The target is an Arm DNA-binding domain-containing protein from Alistipes.

Target sequence: MYSWKQDGISVKVVLDKRYLRNNGAYPIRIRVIYKRILKEFNTGIEATPLEWEKIKSSKAKAFLGIQQHIKERFEMIVQITERLSEKQEFSIAALKSLFYEVTCPSLKVDKGQ

Starting antibody Fv, numbered sequentially along each chain: VH: EVQLQQSGAELVKPGASVKLSCTASGFTSTDYELHWVKQRPEQGLEWIGRIDMKSGDTKYDPKFQGKATITADTSSNTAYLQLSSLTSEDTAVYYCARGRAMAYWGQGTTLTVSS VL: DIVLTQSQKFMSTSVGDRVSVTCKASQNIGGLLAWYQQKPGQSPKALIYSTANRFSGVPDRFTGSGSGTDFTLTISNVQSEDLAEYFCQQNLSSPPTFGGGTKLEIK

Structure prediction before any mutation:
């Protein structure tokens, strides 16, 4: 699916087969590797291996929302990573902090749904 | 430290072609995206296309298909924008920008197409 | 193509004020929105990426917010050097697209 690398940092969308769920599905995660340190970020999406193959390549309307959600998470992580790397400030901790600041703004979160 | 240096201003006649350049320096990686963006005096920014500096893969806005050709010389860290069949509509400032976030911009190259 | 609309082409404000520049996307772009500042005679300068992340050297009076289709750049305690045109940009979908710009004038 999506991958990116620069300056020894690798960002890749993976099906994480280490964590089988009840329905035969595995979580789809964004894997970041830097200097042998690995961090995976959840997309909130799970897929069986068959669904995973469809998500990677299908142009069907049923998969557009899932594909966009995965792409959004991937691009967010890549842009943060690229920025930190170009300033020589990259660390897994810095990436986590900035990514969760955007995706889970703890301030002003409305309890309304 | 990091810099995108663009070629100088151009004055050309309609129907001609021009090749603009953008040279990156101070960056540690040669595996990056390089984008070209057009700006006209009373108009916003228009994305022309991009090149992957490592693979040479290109992508264009359909509006610029056939007008623009983006190439690169990885040994010199230089990207090129060639514009063909020039008209007055091609008179603009052309920027290069580095990275997916377009965090670094060149100084711009003014192209004037005048009879 | 995703159209970004900045409904106000011009805004006028005073030093010390708070001003908000808005950007509306024609479809959901999640959080993949950036803001650029272009001062007269200069190239664009990156301010904000991924909706709310400031680039290095950008003052904290510049804040970004929003999600989905509605986004805002807020400039608190406006300074005279903030005289510029401000553009939003999305890069979720190719081609990346820019808003039409908002010119901020300081009295």
């Amino acid at each position: 699916m999506y991958s990116w690398k620069q300056d020894g940092i690798s960002v890749k969308v993976v099906l994480d087969k280490r964590y089988l769920r009840n329905n035969g599905a595995y979580p789809i995660r964004i894997r970041v590797i830097y200097k042998r340190i690995l961090k995976e970020f959840n997309t909130g999406i799970e897929a069986t291996p068959l669904e995973w193959e469809k998500i990677k390549s299908s142009k069907a309307k049923a998969f557009l929302g899932i594909q966009q959600h995965i792409k959004e998470r991937f691009e967010m992580i890549v842009q943060i990573t690229e920025r930190l790397s170009e300033k020589q400030e990259f660390s897994i901790a810095a990436l986590k902090s900035l990514f969760y600041e955007v995706t889970c703004p703890s301030l002003k979160v409305d309890k309304g749904q | 430290e990091v810099q995108l240096q663009q070629s100088g201003a151009e004055l050309v006649k309609p129907g001609a072609s021009v090749k603009l350049s953008c040279t990156a320096s101070g960056f540690t990686s040669t595996d990056y995206e390089l984008h070209w963006v057009k700006q006209r005096p009373e108009q916003g920014l228009e994305w022309i296309g991009r090149i992957d500096m490592k693979s040479g893969d290109t992508k264009y806005d359909p509006k610029f298909q056939g007008k623009a050709t983006i190439t690169a010389d990885t040994s010199s860290n230089t990207a090129y924008l060639q514009l063909s069949s020039l008209t007055s509509e091609d008179t603009a400032v052309y920027y290069c920008a580095r990275g997916r976030a377009m965090a670094y911009w060149g100084q711009g190259t003014t192209l004037t197409v005048s009879s | 193509d995703i159209v970004l609309t900045q409904s106000q082409k011009f805004m006028s404000t005073s030093v010390g004020d708070r001003v908000s520049v808005t950007c509306k996307a024609s479809q959901n772009i999640g959080g993949l929105l950036a803001w650029y500042q272009q001062k007269p005679g200069q190239s664009p300068k990156a301010l904000i990426y991924s909706t709310a992340n400031r680039f290095s050297g950008v003052p904290d009076r510049f804040t970004g917010s929003g999600s989905g289709t509605d986004f805002t750049l807020t400039i608190s305690n406006v300074q005279s050097e903030d005289l510029a045109e401000y553009f939003c940009q999305q890069n979720l979908s190719s081609p990346p697209t820019f808003g039409g710009g908002t010119k901020l004038e300081i009295k």

All structures and outcomes described here are computed predictions, and none has been measured.

What happens with heavy-chain D31N, where Asp31 of CDR-H1 grazes target Lys5 and Gln6? The replacement is predicted to be very damaging. No reliable binding pose emerges, and such faint contacts do not explain why.

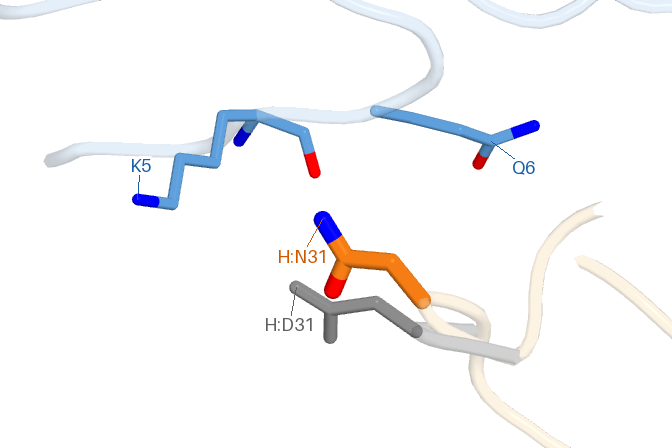
Heavy-chain D31N overlaid on the earlier pose, with the old side chain gray, the new one orange, and target Lys5 and Gln6 blue. Only one of the repeated predictions is pictured each time, with dashes for its possible hydrogen bonds; the text goes by what most predictions agree on, which may be fewer bonds.

How does light-chain S94D fare, given that Ser94 of CDR-L3 has no consistent contact with the target? It scores far below the starting design and cannot be placed with confidence. The added negative charge may be unwelcome near a site rich in glutamates.

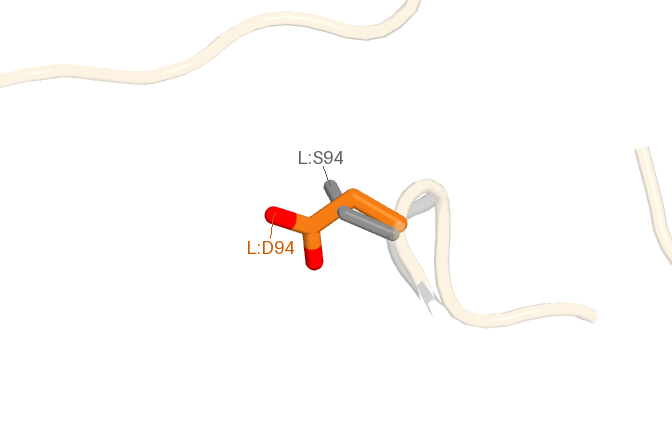
Light-chain S94D overlaid on the earlier pose, with no target residue close enough to show.

Heavy-chain Arg100 in CDR-H3 lies against target Glu75, forms a salt bridge with it, and hydrogen-bonds through its backbone to Glu82, so what does R100G do? Predicted affinity is much lower, and the pose becomes uncertain. Glycine gives up both charge and packing, and may also loosen the loop.

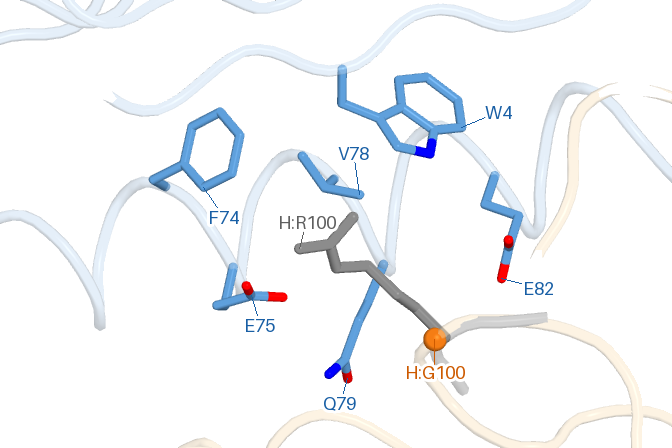
Heavy-chain R100G overlaid on the earlier pose, near target Trp4, Glu75, Val78 and Glu82.

What of light-chain S50Y, where Ser50 of CDR-L2 just reaches target Met76, Gln79 and Val102? It is predicted to be tolerated, scoring about level, and is not kept. Tyrosine rests on Met76 and Val102, and light-chain Ser56 gains a hydrogen bond to target Lys87, but heavy-chain Tyr104 loses one to target Arg83. These changes may cancel out.

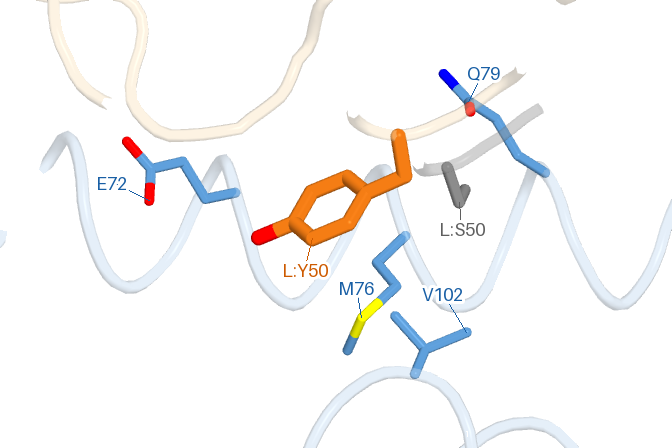
Light-chain S50Y with target Glu72, Met76, Gln79 and Val102.

Light-chain Asn91 in CDR-L3 hydrogen-bonds to target Gln79, so how does N91S compare? It comes out ahead in the prediction and becomes the best design so far. Serine keeps that bond, although heavy-chain Tyr104 again loses its bond to target Arg83. A smaller polar side chain may meet Gln79 with less crowding.

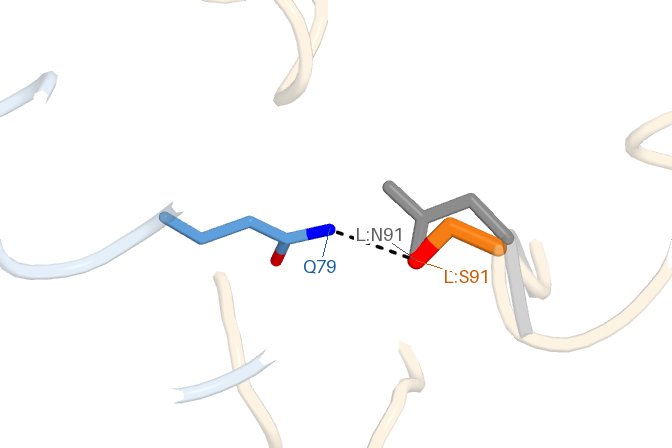
Light-chain N91S with target Gln79.

What follows from pairing heavy-chain G99V in CDR-H3 with light-chain S93T in CDR-L3, where the old residues brush target Glu82 and Lys71, respectively? The pair scores far below the best design so far, with no dependable pose. Branched side chains could crowd or reshape these loops, but either replacement might be responsible.

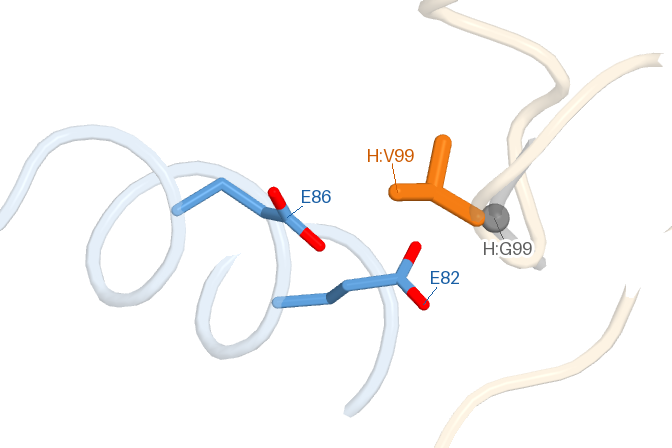
Heavy-chain G99V overlaid on the earlier pose, near target Glu82 and Glu86.

Heavy-chain Ala101 in CDR-H3 sits against target Gln79 and makes a backbone hydrogen bond to Glu82, so what does A101Y bring? The modelled interaction gets weaker. Tyrosine hydrogen-bonds to target Glu75 and presses against Glu75, Val78 and Gln79, but the Glu82 bond disappears. Heavy-chain Arg100 loses its packing against Glu75 and lies near the like charge of target Lys71, while light-chain Tyr49 and Leu92 also lose some packing. The ring seems to make its contacts at its neighbours' expense.

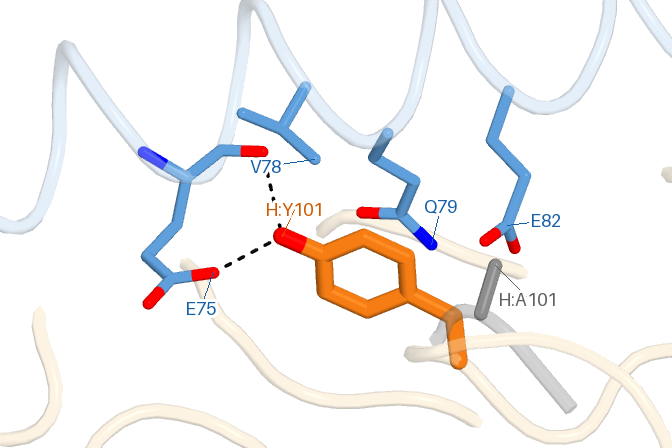
Heavy-chain A101Y with target Glu75, Val78, Gln79 and Glu82.

How do light-chain I29A and L32S fare together in CDR-L1, where Ile29 skims target Gln68 and Glu72, and Leu32 lies against Glu72, Glu75 and Met76? They are predicted to be severely damaging, leaving no reliable pose. Losing leucine's nonpolar contact with the helix is a plausible cause, though this trial cannot separate the two replacements.

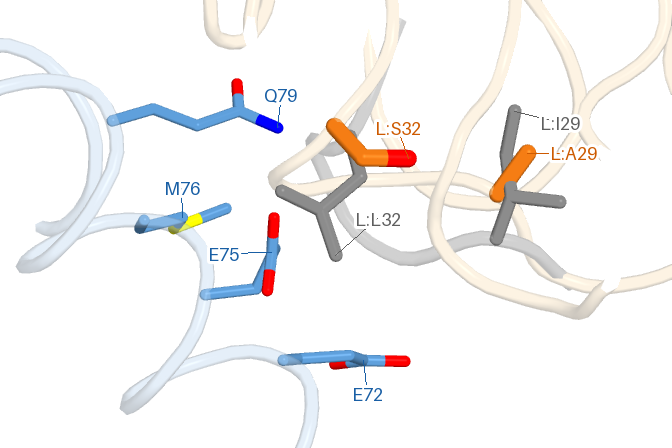
Light-chain L32S and I29A overlaid on the earlier pose, near target Glu72, Glu75, Met76 and Gln79.

What is the effect of light-chain R54S, where Arg54 of CDR-L2 has no lasting contact with the target? Predicted affinity is essentially unchanged, and the replacement is not kept. Serine does not engage the target either, which probably explains the result.

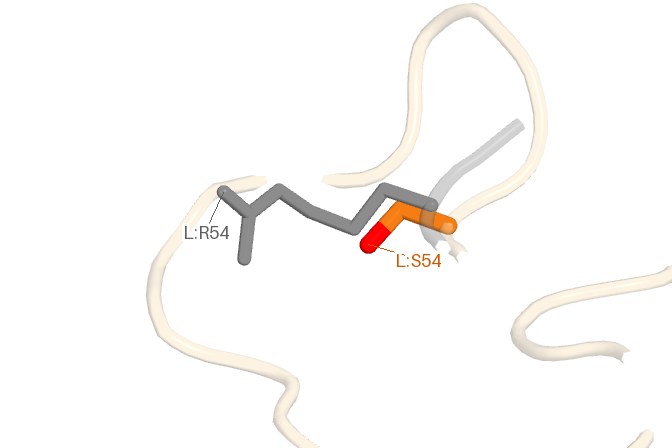
Light-chain R54S, with no target residue close enough to show.

Heavy-chain Arg98 in CDR-H3 forms a salt bridge with target Glu86, so what comes of R98Y? It falls far behind in the prediction, and its placement is uncertain. A neutral ring presumably cannot stand in for the positive half of a charge pair.

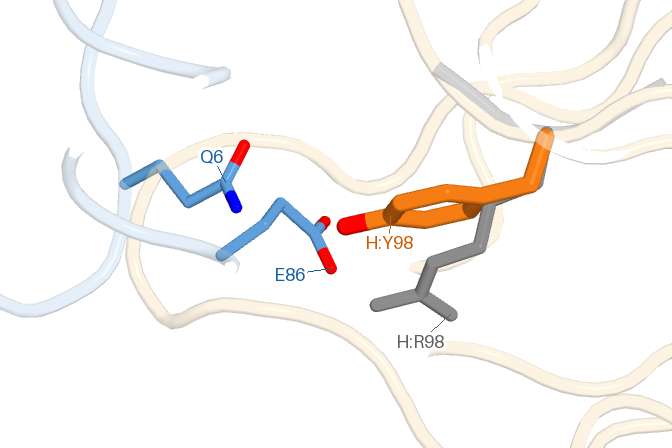
Heavy-chain R98Y overlaid on the earlier pose, near target Gln6 and Glu86.

And what of heavy-chain R98E, which replaces the same partner of target Glu86? Predicted affinity is again much lower, with no trustworthy pose. Glutamate may repel Glu86, but since neutral tyrosine also fares badly, the lost salt bridge is the simplest shared explanation.

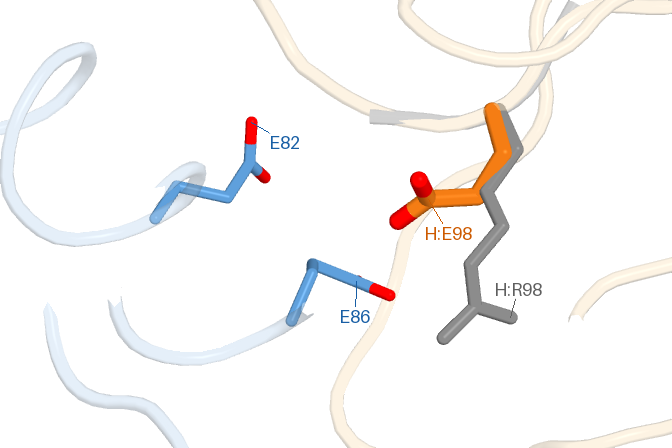
Heavy-chain R98E overlaid on the earlier pose, near target Glu82 and Glu86.

How does light-chain I29K compare, given Ile29's slight contact with target Gln68 and Glu72? It scores below the best design so far. Lysine only grazes Gln68, and heavy-chain Arg100 loses its packing against target Glu75, although heavy-chain Tyr104 and light-chain Ser56 gain hydrogen bonds to target Arg83 and Lys87, respectively. The contacts give no clear reason; perhaps a nonpolar residue here supports the loop's shape.

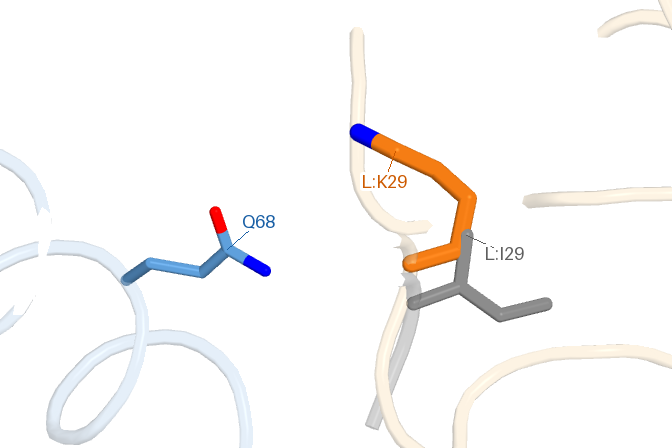
Light-chain I29K with target Gln68.

What happens when light-chain I29V accompanies G31Y in CDR-L1, where Ile29 brushes target Gln68 and Glu72, and Gly31 just reaches Met76? The pair is predicted to be advantageous and is carried forward alongside N91S. Val29 makes no consistent contact, while Tyr31 lies against target Met76, Val102 and Thr103 and hydrogen-bonds through its backbone to Glu72. Light-chain Ser50 also settles against Met76. In exchange, light-chain Asn28 and Leu92 let go of target Gln68, and heavy-chain Arg100 loses its packing against target Glu75. Covering a largely nonpolar patch with a ring may outweigh these losses, but neither replacement is tested alone.

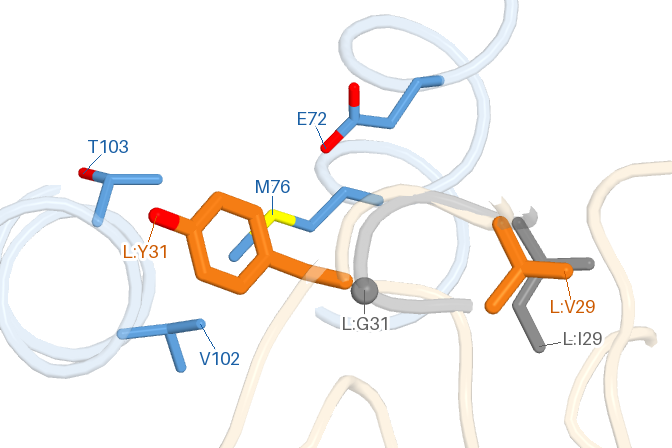
Light-chain G31Y and I29V with target Glu72, Met76, Val102 and Thr103.

What does heavy-chain D31N do in this design, where Asp31 still grazes target Lys5 and Gln6? The modelled interaction gets stronger, and the replacement is kept. Asparagine hydrogen-bonds to the backbone of Lys5, and heavy-chain Arg100 gains packing against target Glu82. Unlike aspartate, its side chain can donate a hydrogen bond, which may help. Yet the same replacement scores very poorly in the first trial, so its benefit appears to depend on the light-chain replacements adopted since.

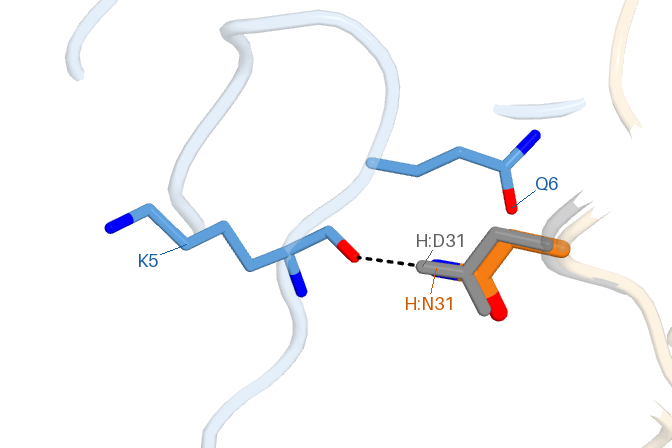
Heavy-chain D31N with target Lys5 and Gln6.

How do light-chain Y31R and L92D fare, when Tyr31 bonds to target Glu72 and covers Met76, Val102 and Thr103, and Leu92 of CDR-L3 rests on Lys71 and Glu72 with a backbone bond to Lys71? They come out far behind in the prediction and are dropped. Arg31 still meets Met76 and hydrogen-bonds to the backbone of Val102, while Asp92 keeps the Lys71 bond and adds one to target Gln68. However, most packing at both positions is gone, and heavy-chain Arg100 and Ala103 and light-chain Ser56 lose packing too. The new polar contacts probably cannot repay that loss, though each replacement's share is unknown.

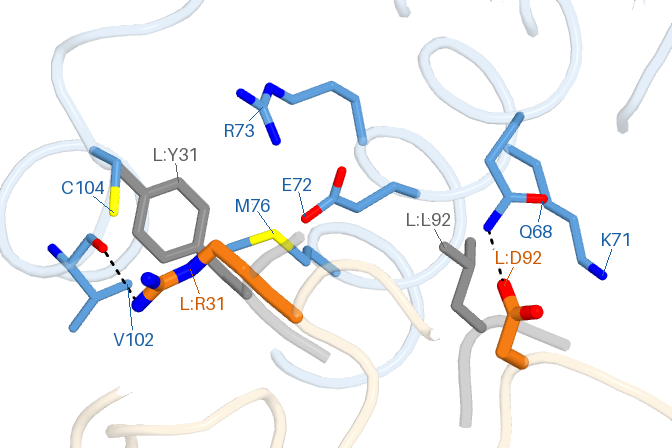
Light-chain Y31R and L92D with target residues including Gln68, Lys71, Glu72, Met76 and Val102.

The best design overall carries heavy-chain D31N and light-chain I29V, G31Y and N91S. Its interface is confidently modelled, and its predicted affinity is much higher than at the start.

Final sequence: VH: EVQLQQSGAELVKPGASVKLSCTASGFTSTNYELHWVKQRPEQGLEWIGRIDMKSGDTKYDPKFQGKATITADTSSNTAYLQLSSLTSEDTAVYYCARGRAMAYWGQGTTLTVSS VL: DIVLTQSQKFMSTSVGDRVSVTCKASQNVGYLLAWYQQKPGQSPKALIYSTANRFSGVPDRFTGSGSGTDFTLTISNVQSEDLAEYFCQQSLSSPPTFGGGTKLEIK

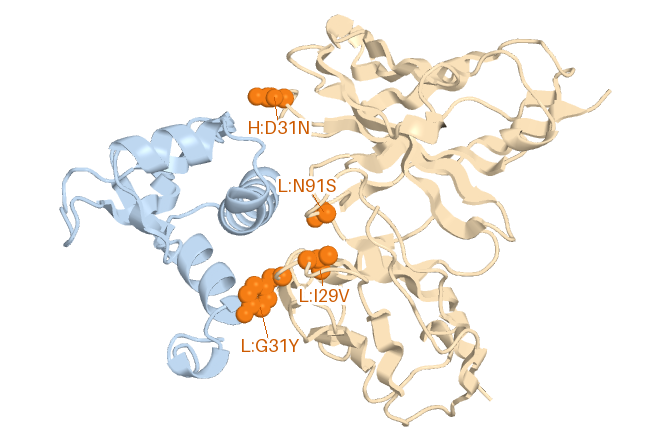
The final complex, with the target pale blue, the binder pale orange, and side chains that differ from the start as orange spheres.

Against this target, the predictions favor a binder that follows the helical surface from Lys71 to Lys87. On the heavy chain, they favor positive Arg98 and Arg100 opposite target Glu86 and Glu75, a small Ala101 against target Gln79 and, given the final light chain, Asn31 beside the backbone of target Lys5.

On the light chain, they favor a small polar Ser91 for target Gln79, with aromatic or nonpolar side chains around it: Tyr31, paired with Val29, over target Met76 and Val102, Leu32 and Leu92 along the helix, and the unvaried Tyr49 and Phe55 against target Arg83.

They disfavor removing either of those heavy-chain arginines, a bulky ring at heavy-chain 101, lysine at light-chain 29 and aspartate at light-chain 94. The paired trials also caution against trading light-chain packing for polar or charged groups, and against adding branched side chains at heavy-chain 99 and light-chain 93 together.